The target is a DUF296 domain-containing protein from Archaea: MRVEKCKSKFNVFFIRLDPGEEVITTLEKIAVENDIRFGFIFGIGAVKNVEIGYYTGKRYVRNRLYEFFEVTSLIGNISMLKDKPFVHCHITLGKESGEIIGGHLFKAEISYTMEIMIIATEQPILERKYDEKTKLNILS

The starting nanobody (numbered sequentially, not by an antibody scheme): QVQLVESGGGLVQAGGSLRLSCAASGSDISTYVIGWYRQAPGKQRELVAAIYRAGILKYADSVKGRFTLSRDNAKNTVYLQMNSLKPEDTAVYYCNVEDYPAYWGQGTQVTVSS

Computed backbone of the complex, before any changes:
């Protein structure tokens, strides 16, 4: 287990994404342009053309989904991976039926709108390092 | 599952140019953050350049202005154009996916003679 206390003020970003924008690439652009090295991401909205993943312990099983979805939660963080900001998100998606699916988010296109908040701080800076047991780059 | 293959290394005179390729198969390269790294004998592996999923580029200070990273989504390939090469650029060059388990392949050797 790893525990880090935040010792600095927070900057809060409110973001509205519009149709034609993509969730991950937009968050990545914001992180780089604003030098966000550590942050928490959450949001709600509507998306289509989604790719989500499930980690098996060795690889991701990726699912491409072409439906329209309600985003009932977007949750993630920004951390440093080898001197670069890295956006890591999981998403839950409501189908027209009301069924929920979700996973690791690879991409999602905005269908109608999406509202995202990033809570960012200058300290601590959490870095991801490769872990042999999980075979993932985990927060160190 | 994405697999990356490096190519384009070789022997070149100082001041010359090389173009390295990192070809992806199995997945869309644009959904990954791709980094080029190099390792000289007896030195630690270092980041040279990275292309973010949005196409944003980052370069190490030692290569800014000389190296250009680009991505061709139609060919599922990332390129590192290396100009004005110096002997200190001699290393094995690797490309890698930053998003999840990184597999370091054999790389491609770049040797710059004075």

All structures and binding outcomes here are computer predictions, not measurements.

## Candidate 1: P101M

Pro101, in the binder's CDR3, rested against target Lys135 and Leu136. With P101M the modelled interaction got stronger, and this candidate became the current lead. Methionine reached a different target patch, formed by Tyr55, Lys58, Arg59 and Tyr60. Its flexible, nonpolar chain probably suited the tyrosine rings, though new CDR1 contacts may also have contributed.

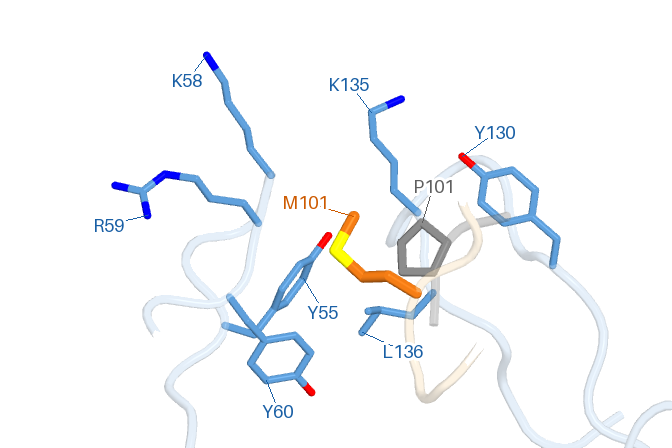
P101M near target Tyr55, Tyr60 and Leu136, with the old side chain gray, the new one orange and target residues blue. Only one of the repeated predictions is pictured each time, with dashes for its possible hydrogen bonds; the description keeps to bonds found in a majority of the models.

## Candidate 2: I56V

I56V shortened a CDR2 side chain that touched target Val32 and Lys84. Predicted binding was essentially unchanged, and the lead kept isoleucine. Valine reached the same partners, so the extra carbon seemed dispensable.

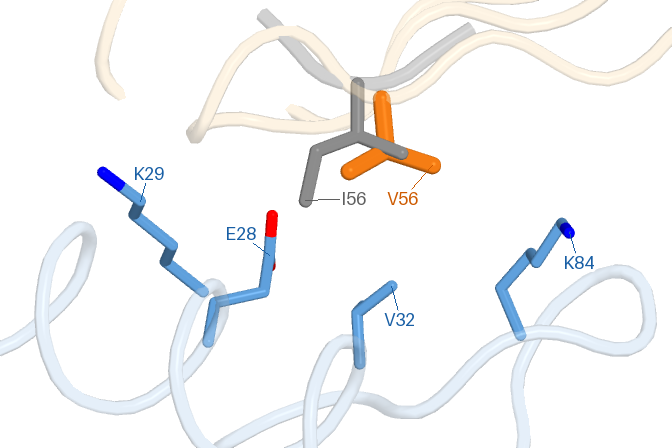
I56V beside target Val32 and Lys84.

## Candidate 3: E98D

Glu98 in CDR3 lay against target Leu81 and formed a salt bridge with Lys82. E98D was expected to reduce affinity and was dropped. Aspartate paired with target Lys82 and Lys84, but the Leu81 contact and some CDR1 interactions disappeared. The shorter acid may have pulled the binder out of position.

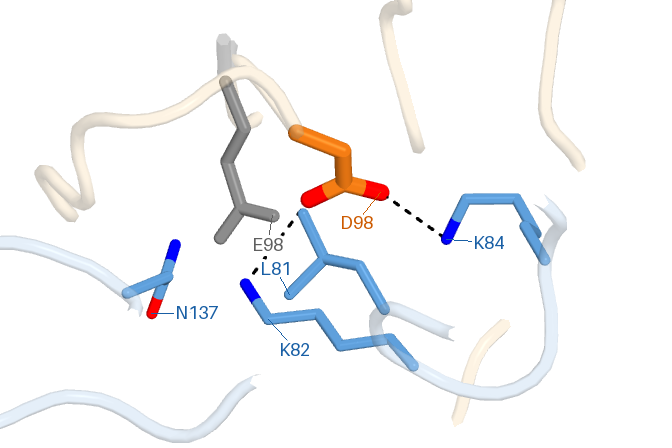
E98D with target Leu81, Lys82 and Lys84.

## Candidate 4: Y100H

Tyr100 in CDR3 sat among target Tyr60, His88, Leu136 and Asn137, sharing a backbone hydrogen bond with the last. Y100H improved predicted binding and joined the lead. Histidine kept that bond and added others to target Tyr60 and the Asn137 backbone. A smaller ring with polar nitrogens apparently suited this partly polar site.

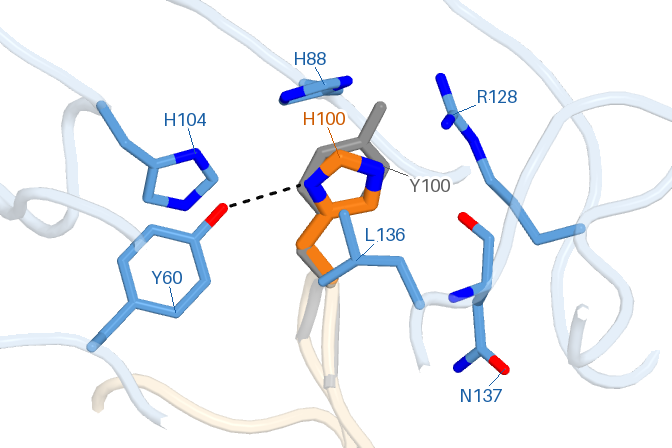
Y100H among target Tyr60, His88, Leu136 and Asn137.

## Candidate 5: A54V

Ala54 in CDR2 nestled against Thr25, Glu28 and Lys29 of a target helix, its backbone hydrogen-bonding to Glu28. A54V was predicted to destabilize the complex greatly and was discarded. Valine still touched Thr25 and Lys29 but lost Glu28, suggesting that its branched side chain held the loop away from the helix.

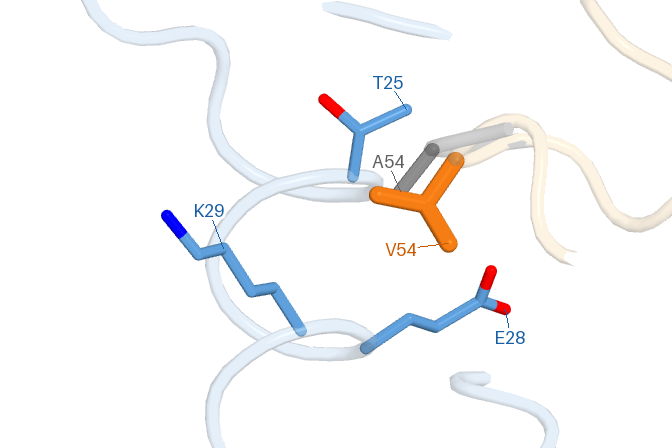
A54V against target Thr25, Glu28 and Lys29.

## Candidate 6: S30D

Ser30 in CDR1 had no consistent target partner. S30D left predicted binding about the same, so the lead stood. Asp30 formed a salt bridge with target Lys107, and others appeared at target Arg62 and Arg64. Exposed charge pairs may barely repay the cost of displacing water.

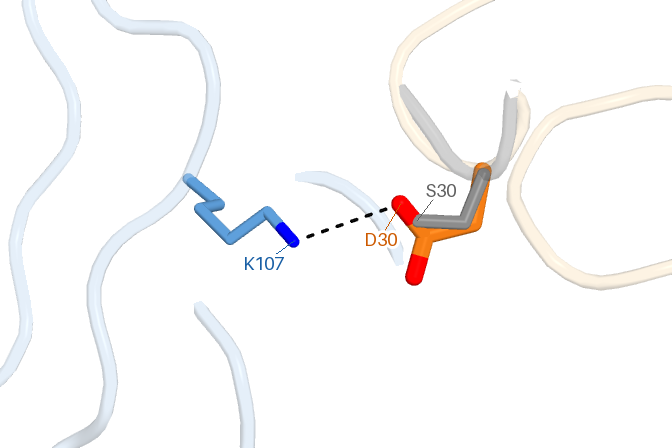
S30D near target Lys107.

## Candidate 7: Y52F

Tyr52 in CDR2 leaned on target Glu28 and Lys84 and hydrogen-bonded to the backbone of Leu81 and Lys82. Removing its hydroxyl through Y52F made little difference to the modelled interaction, and tyrosine stayed. Phenylalanine touched the same residues without those bonds, so the ring probably mattered most.

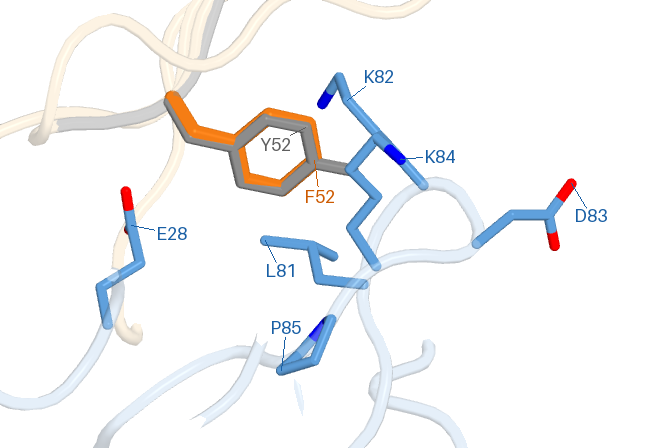
Y52F among target Glu28, Leu81, Lys82 and Lys84.

## Candidate 8: T31E/M101K

Thr31 in CDR1 hydrogen-bonded to target Arg62 and touched Phe106, while CDR3 Met101 covered the target's Tyr55 patch. T31E/M101K sharply reduced predicted binding and was rejected. No reliable binding arrangement emerged. Lysine may have been repelled by target Lys58 and Arg59, but neither mutation was tested alone.

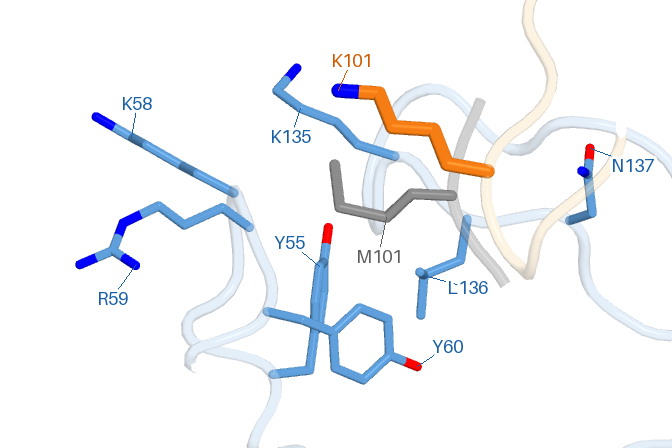
M101K near target Tyr55, Lys58, Arg59 and Tyr60.

## Candidate 9: V33F

Val33 in CDR1 fitted against target Leu81, Lys82 and Phe86. The modelled interaction got weaker with V33F, so valine remained. The ring retained Phe86 but otherwise met target Glu28 and Lys84, while binder Leu47 and Ala50 lost target Lys82. The added bulk likely disturbed the fit around that lysine.

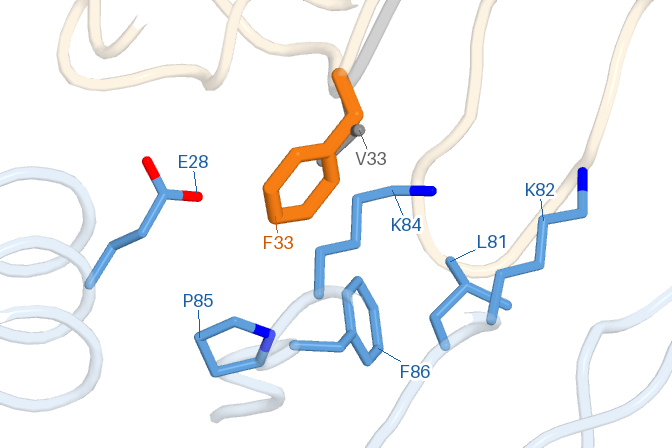
V33F with target Leu81, Lys82, Lys84 and Phe86.

## Candidate 10: R53D

Arg53 in CDR2 held target Glu28 through a salt bridge and a backbone hydrogen bond, touched Ile24 and Phe86, and bonded to the Val87 backbone. R53D was expected to hurt badly and was set aside. The binder could not be placed with confidence, plausibly because a short acid would lack arginine's reach and repel Glu28.

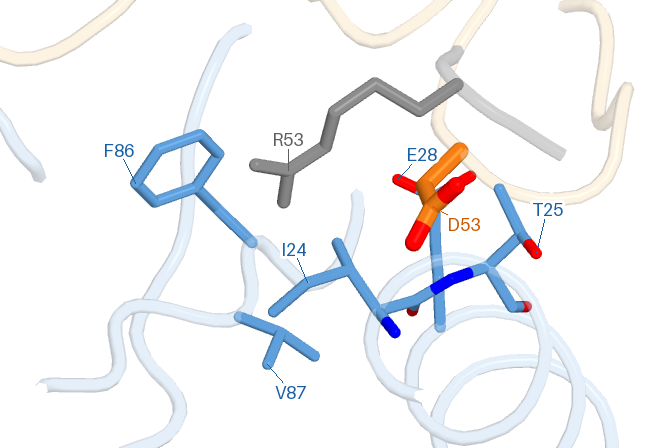
R53D laid onto the earlier design's pose, near target Ile24, Glu28, Phe86 and Val87.

## Candidate 11: S27Y

Ser27 in CDR1 hydrogen-bonded to target Arg62. S27Y reduced predicted binding and was not kept. Tyrosine lay against Arg62 without that bond, and binder Ala54 and Ile56 lost contacts with the target helix. Accommodating the ring may have tilted the nanobody.

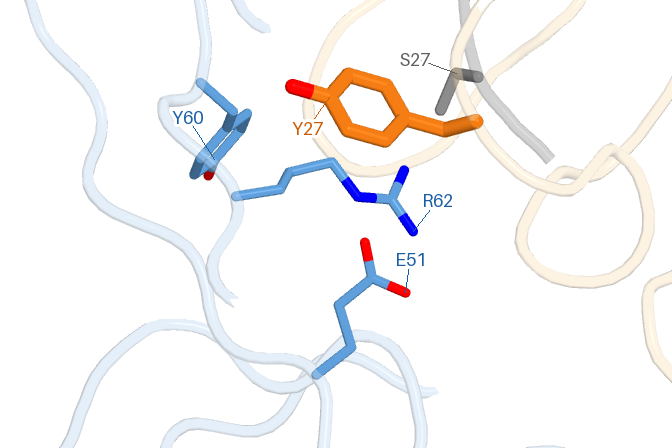
S27Y near target Glu51, Tyr60 and Arg62.

## Candidate 12: Y52E

Y52E put an acid in place of the CDR2 ring that lay between target Glu28 and Lys84. The modelled interaction became far weaker, and the lead was retained. The predicted complex was too uncertain to yield contacts. Since phenylalanine was tolerated, the likely causes were loss of the ring and a negative charge beside Glu28.

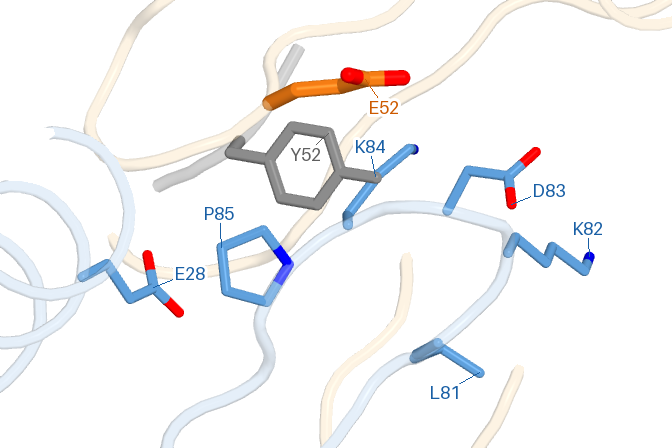
Y52E near target Glu28, Asp83 and Lys84.

## Candidate 13: I34E

Ile34 in CDR1 only grazed target Lys82. I34E was predicted to destabilize the complex and was dropped. Glutamate found no lasting partner, and binder Thr31 and Tyr32 lost their bonds to target Arg62. This position usually faces a nanobody's core, so a charge there may have distorted CDR1.

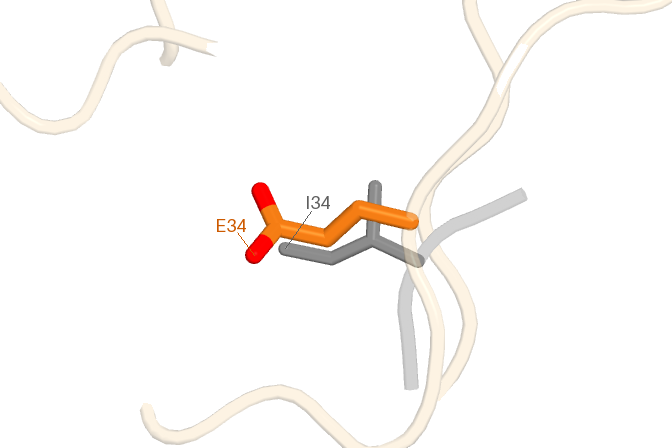
I34E, with no target residue close enough to be drawn.

## Candidate 14: S30D/K58L

Binder Ser30 still lacked a partner, while binder Lys58 in CDR2 lay along target Lys82, Asp83 and Lys84, forming a salt bridge with Asp83. S30D/K58L was expected to enhance affinity and became the current lead. Asp30 paired with target Lys107, and Leu58 touched target Lys82 and Lys84. Because S30D alone had been neutral, K58L probably made the difference, by itself or in combination. Leucine could contact the lysines' hydrocarbon stems without bringing another positive charge near them.

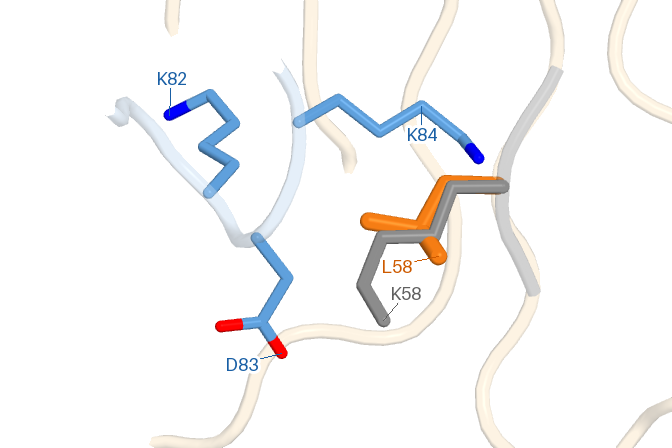
K58L beside target Lys82, Asp83 and Lys84.

## Candidate 15: A54N

In this lead, binder Ala54 touched target Thr25 and Lys29 and kept its backbone bond to Glu28. Predicted binding fell steeply with A54N, so alanine stayed. Asparagine retained only Thr25, and binder Arg53 also lost its backbone bond to Glu28. As with valine, the site seemed too tight for a larger residue.

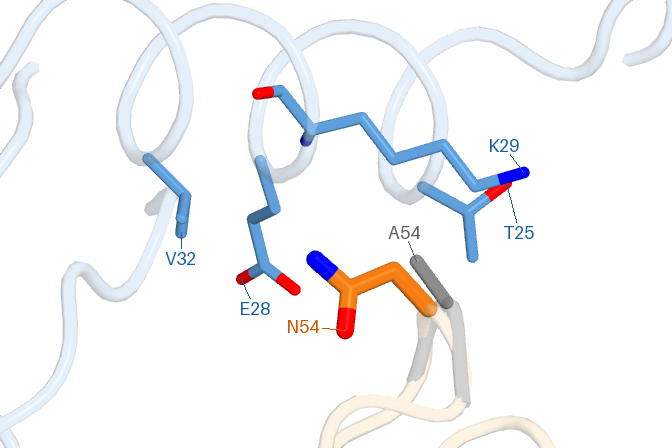
A54N against target Thr25, Glu28 and Lys29.

## Candidate 16: Y32F

Tyr32 in CDR1 hydrogen-bonded to target Arg62. Expected affinity was about the same with Y32F, which was not adopted. Phenylalanine merely brushed Arg62, but binder Ser27 gained a bond to it, perhaps compensating.

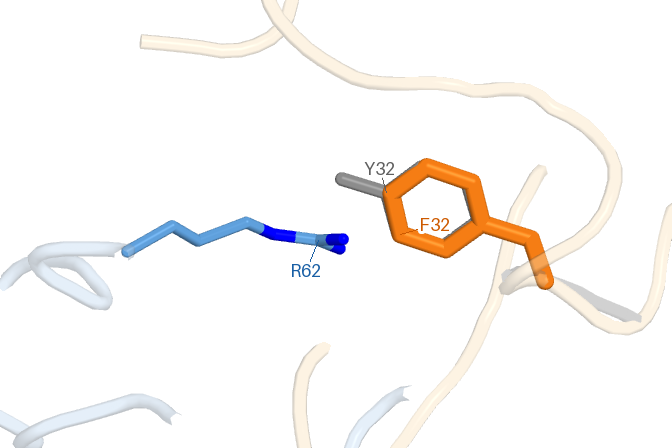
Y32F beside target Arg62.

## Candidate 17: L58K/H100Y

Binder Leu58 touched target Lys82 and Lys84, and binder His100 bonded to target Tyr60 and Asn137. Restoring the starting residues with L58K/H100Y weakened the modelled interaction, and the lead held. The lysine regained its salt bridge to target Asp83, while the tyrosine reached target His104 but lacked the Tyr60 bond. This agreed with the earlier results at both positions without separating their effects.

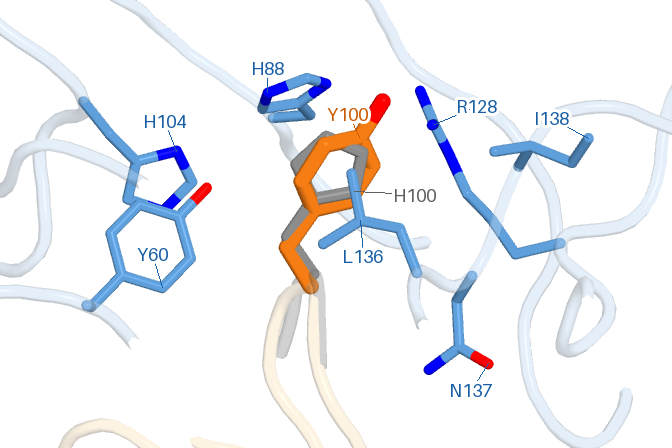
H100Y among target Tyr60, His88, His104 and Asn137.

## Candidate 18: D28Y/M101Y

Asp28 in CDR1 formed salt bridges with target Arg64 and Lys107, despite lying near Glu51, and binder Met101 occupied the target's Tyr55 patch. D28Y/M101Y was expected to reduce affinity and was rejected. Tyr28 only rested on target Arg64, whereas Tyr101 spread to target Lys135 and Leu136 and bonded to the target's Lys58 backbone. The lost salt bridges may have outweighed these additions, though either mutation could have been responsible.

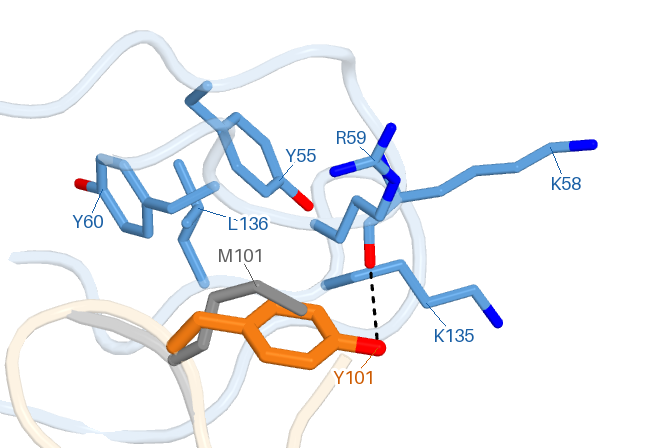
M101Y near target Tyr55, Lys58, Tyr60 and Leu136.

## The resulting design

The best design was candidate 14, which carried S30D/K58L/Y100H/P101M and had greatly improved predicted binding over the start: QVQLVESGGGLVQAGGSLRLSCAASGSDIDTYVIGWYRQAPGKQRELVAAIYRAGILLYADSVKGRFTLSRDNAKNTVYLQMNSLKPEDTAVYYCNVEDHMAYWGQGTQVTVSS

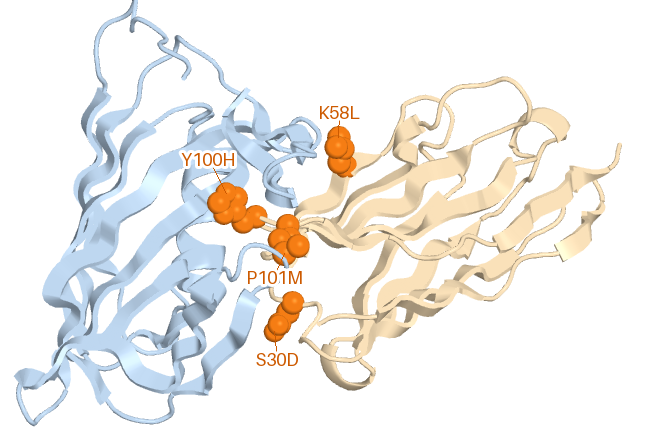
The final complex, with the target pale blue, the binder pale orange and the side chains that differ from the start as orange spheres.

In CDR2, the predictions favored an aromatic ring at 52, arginine at 53 and a small alanine at 54, all gathered around target Glu28, with leucine at 58 beside target Lys82 and Lys84. In CDR3, they favored glutamate's reach at 98, histidine at 100 for hydrogen bonding, and methionine at 101 against target Tyr55 and Tyr60. Acidic and small polar CDR1 residues complemented target Arg62, Arg64 and Lys107, although extra salt bridges alone brought no predicted gain.

The predictions tolerated trimming binder Ile56 or removing the hydroxyl at 32 or 52. They disfavored acids at binder positions 34, 52 and 53, and added bulk at 27, 33 and especially 54.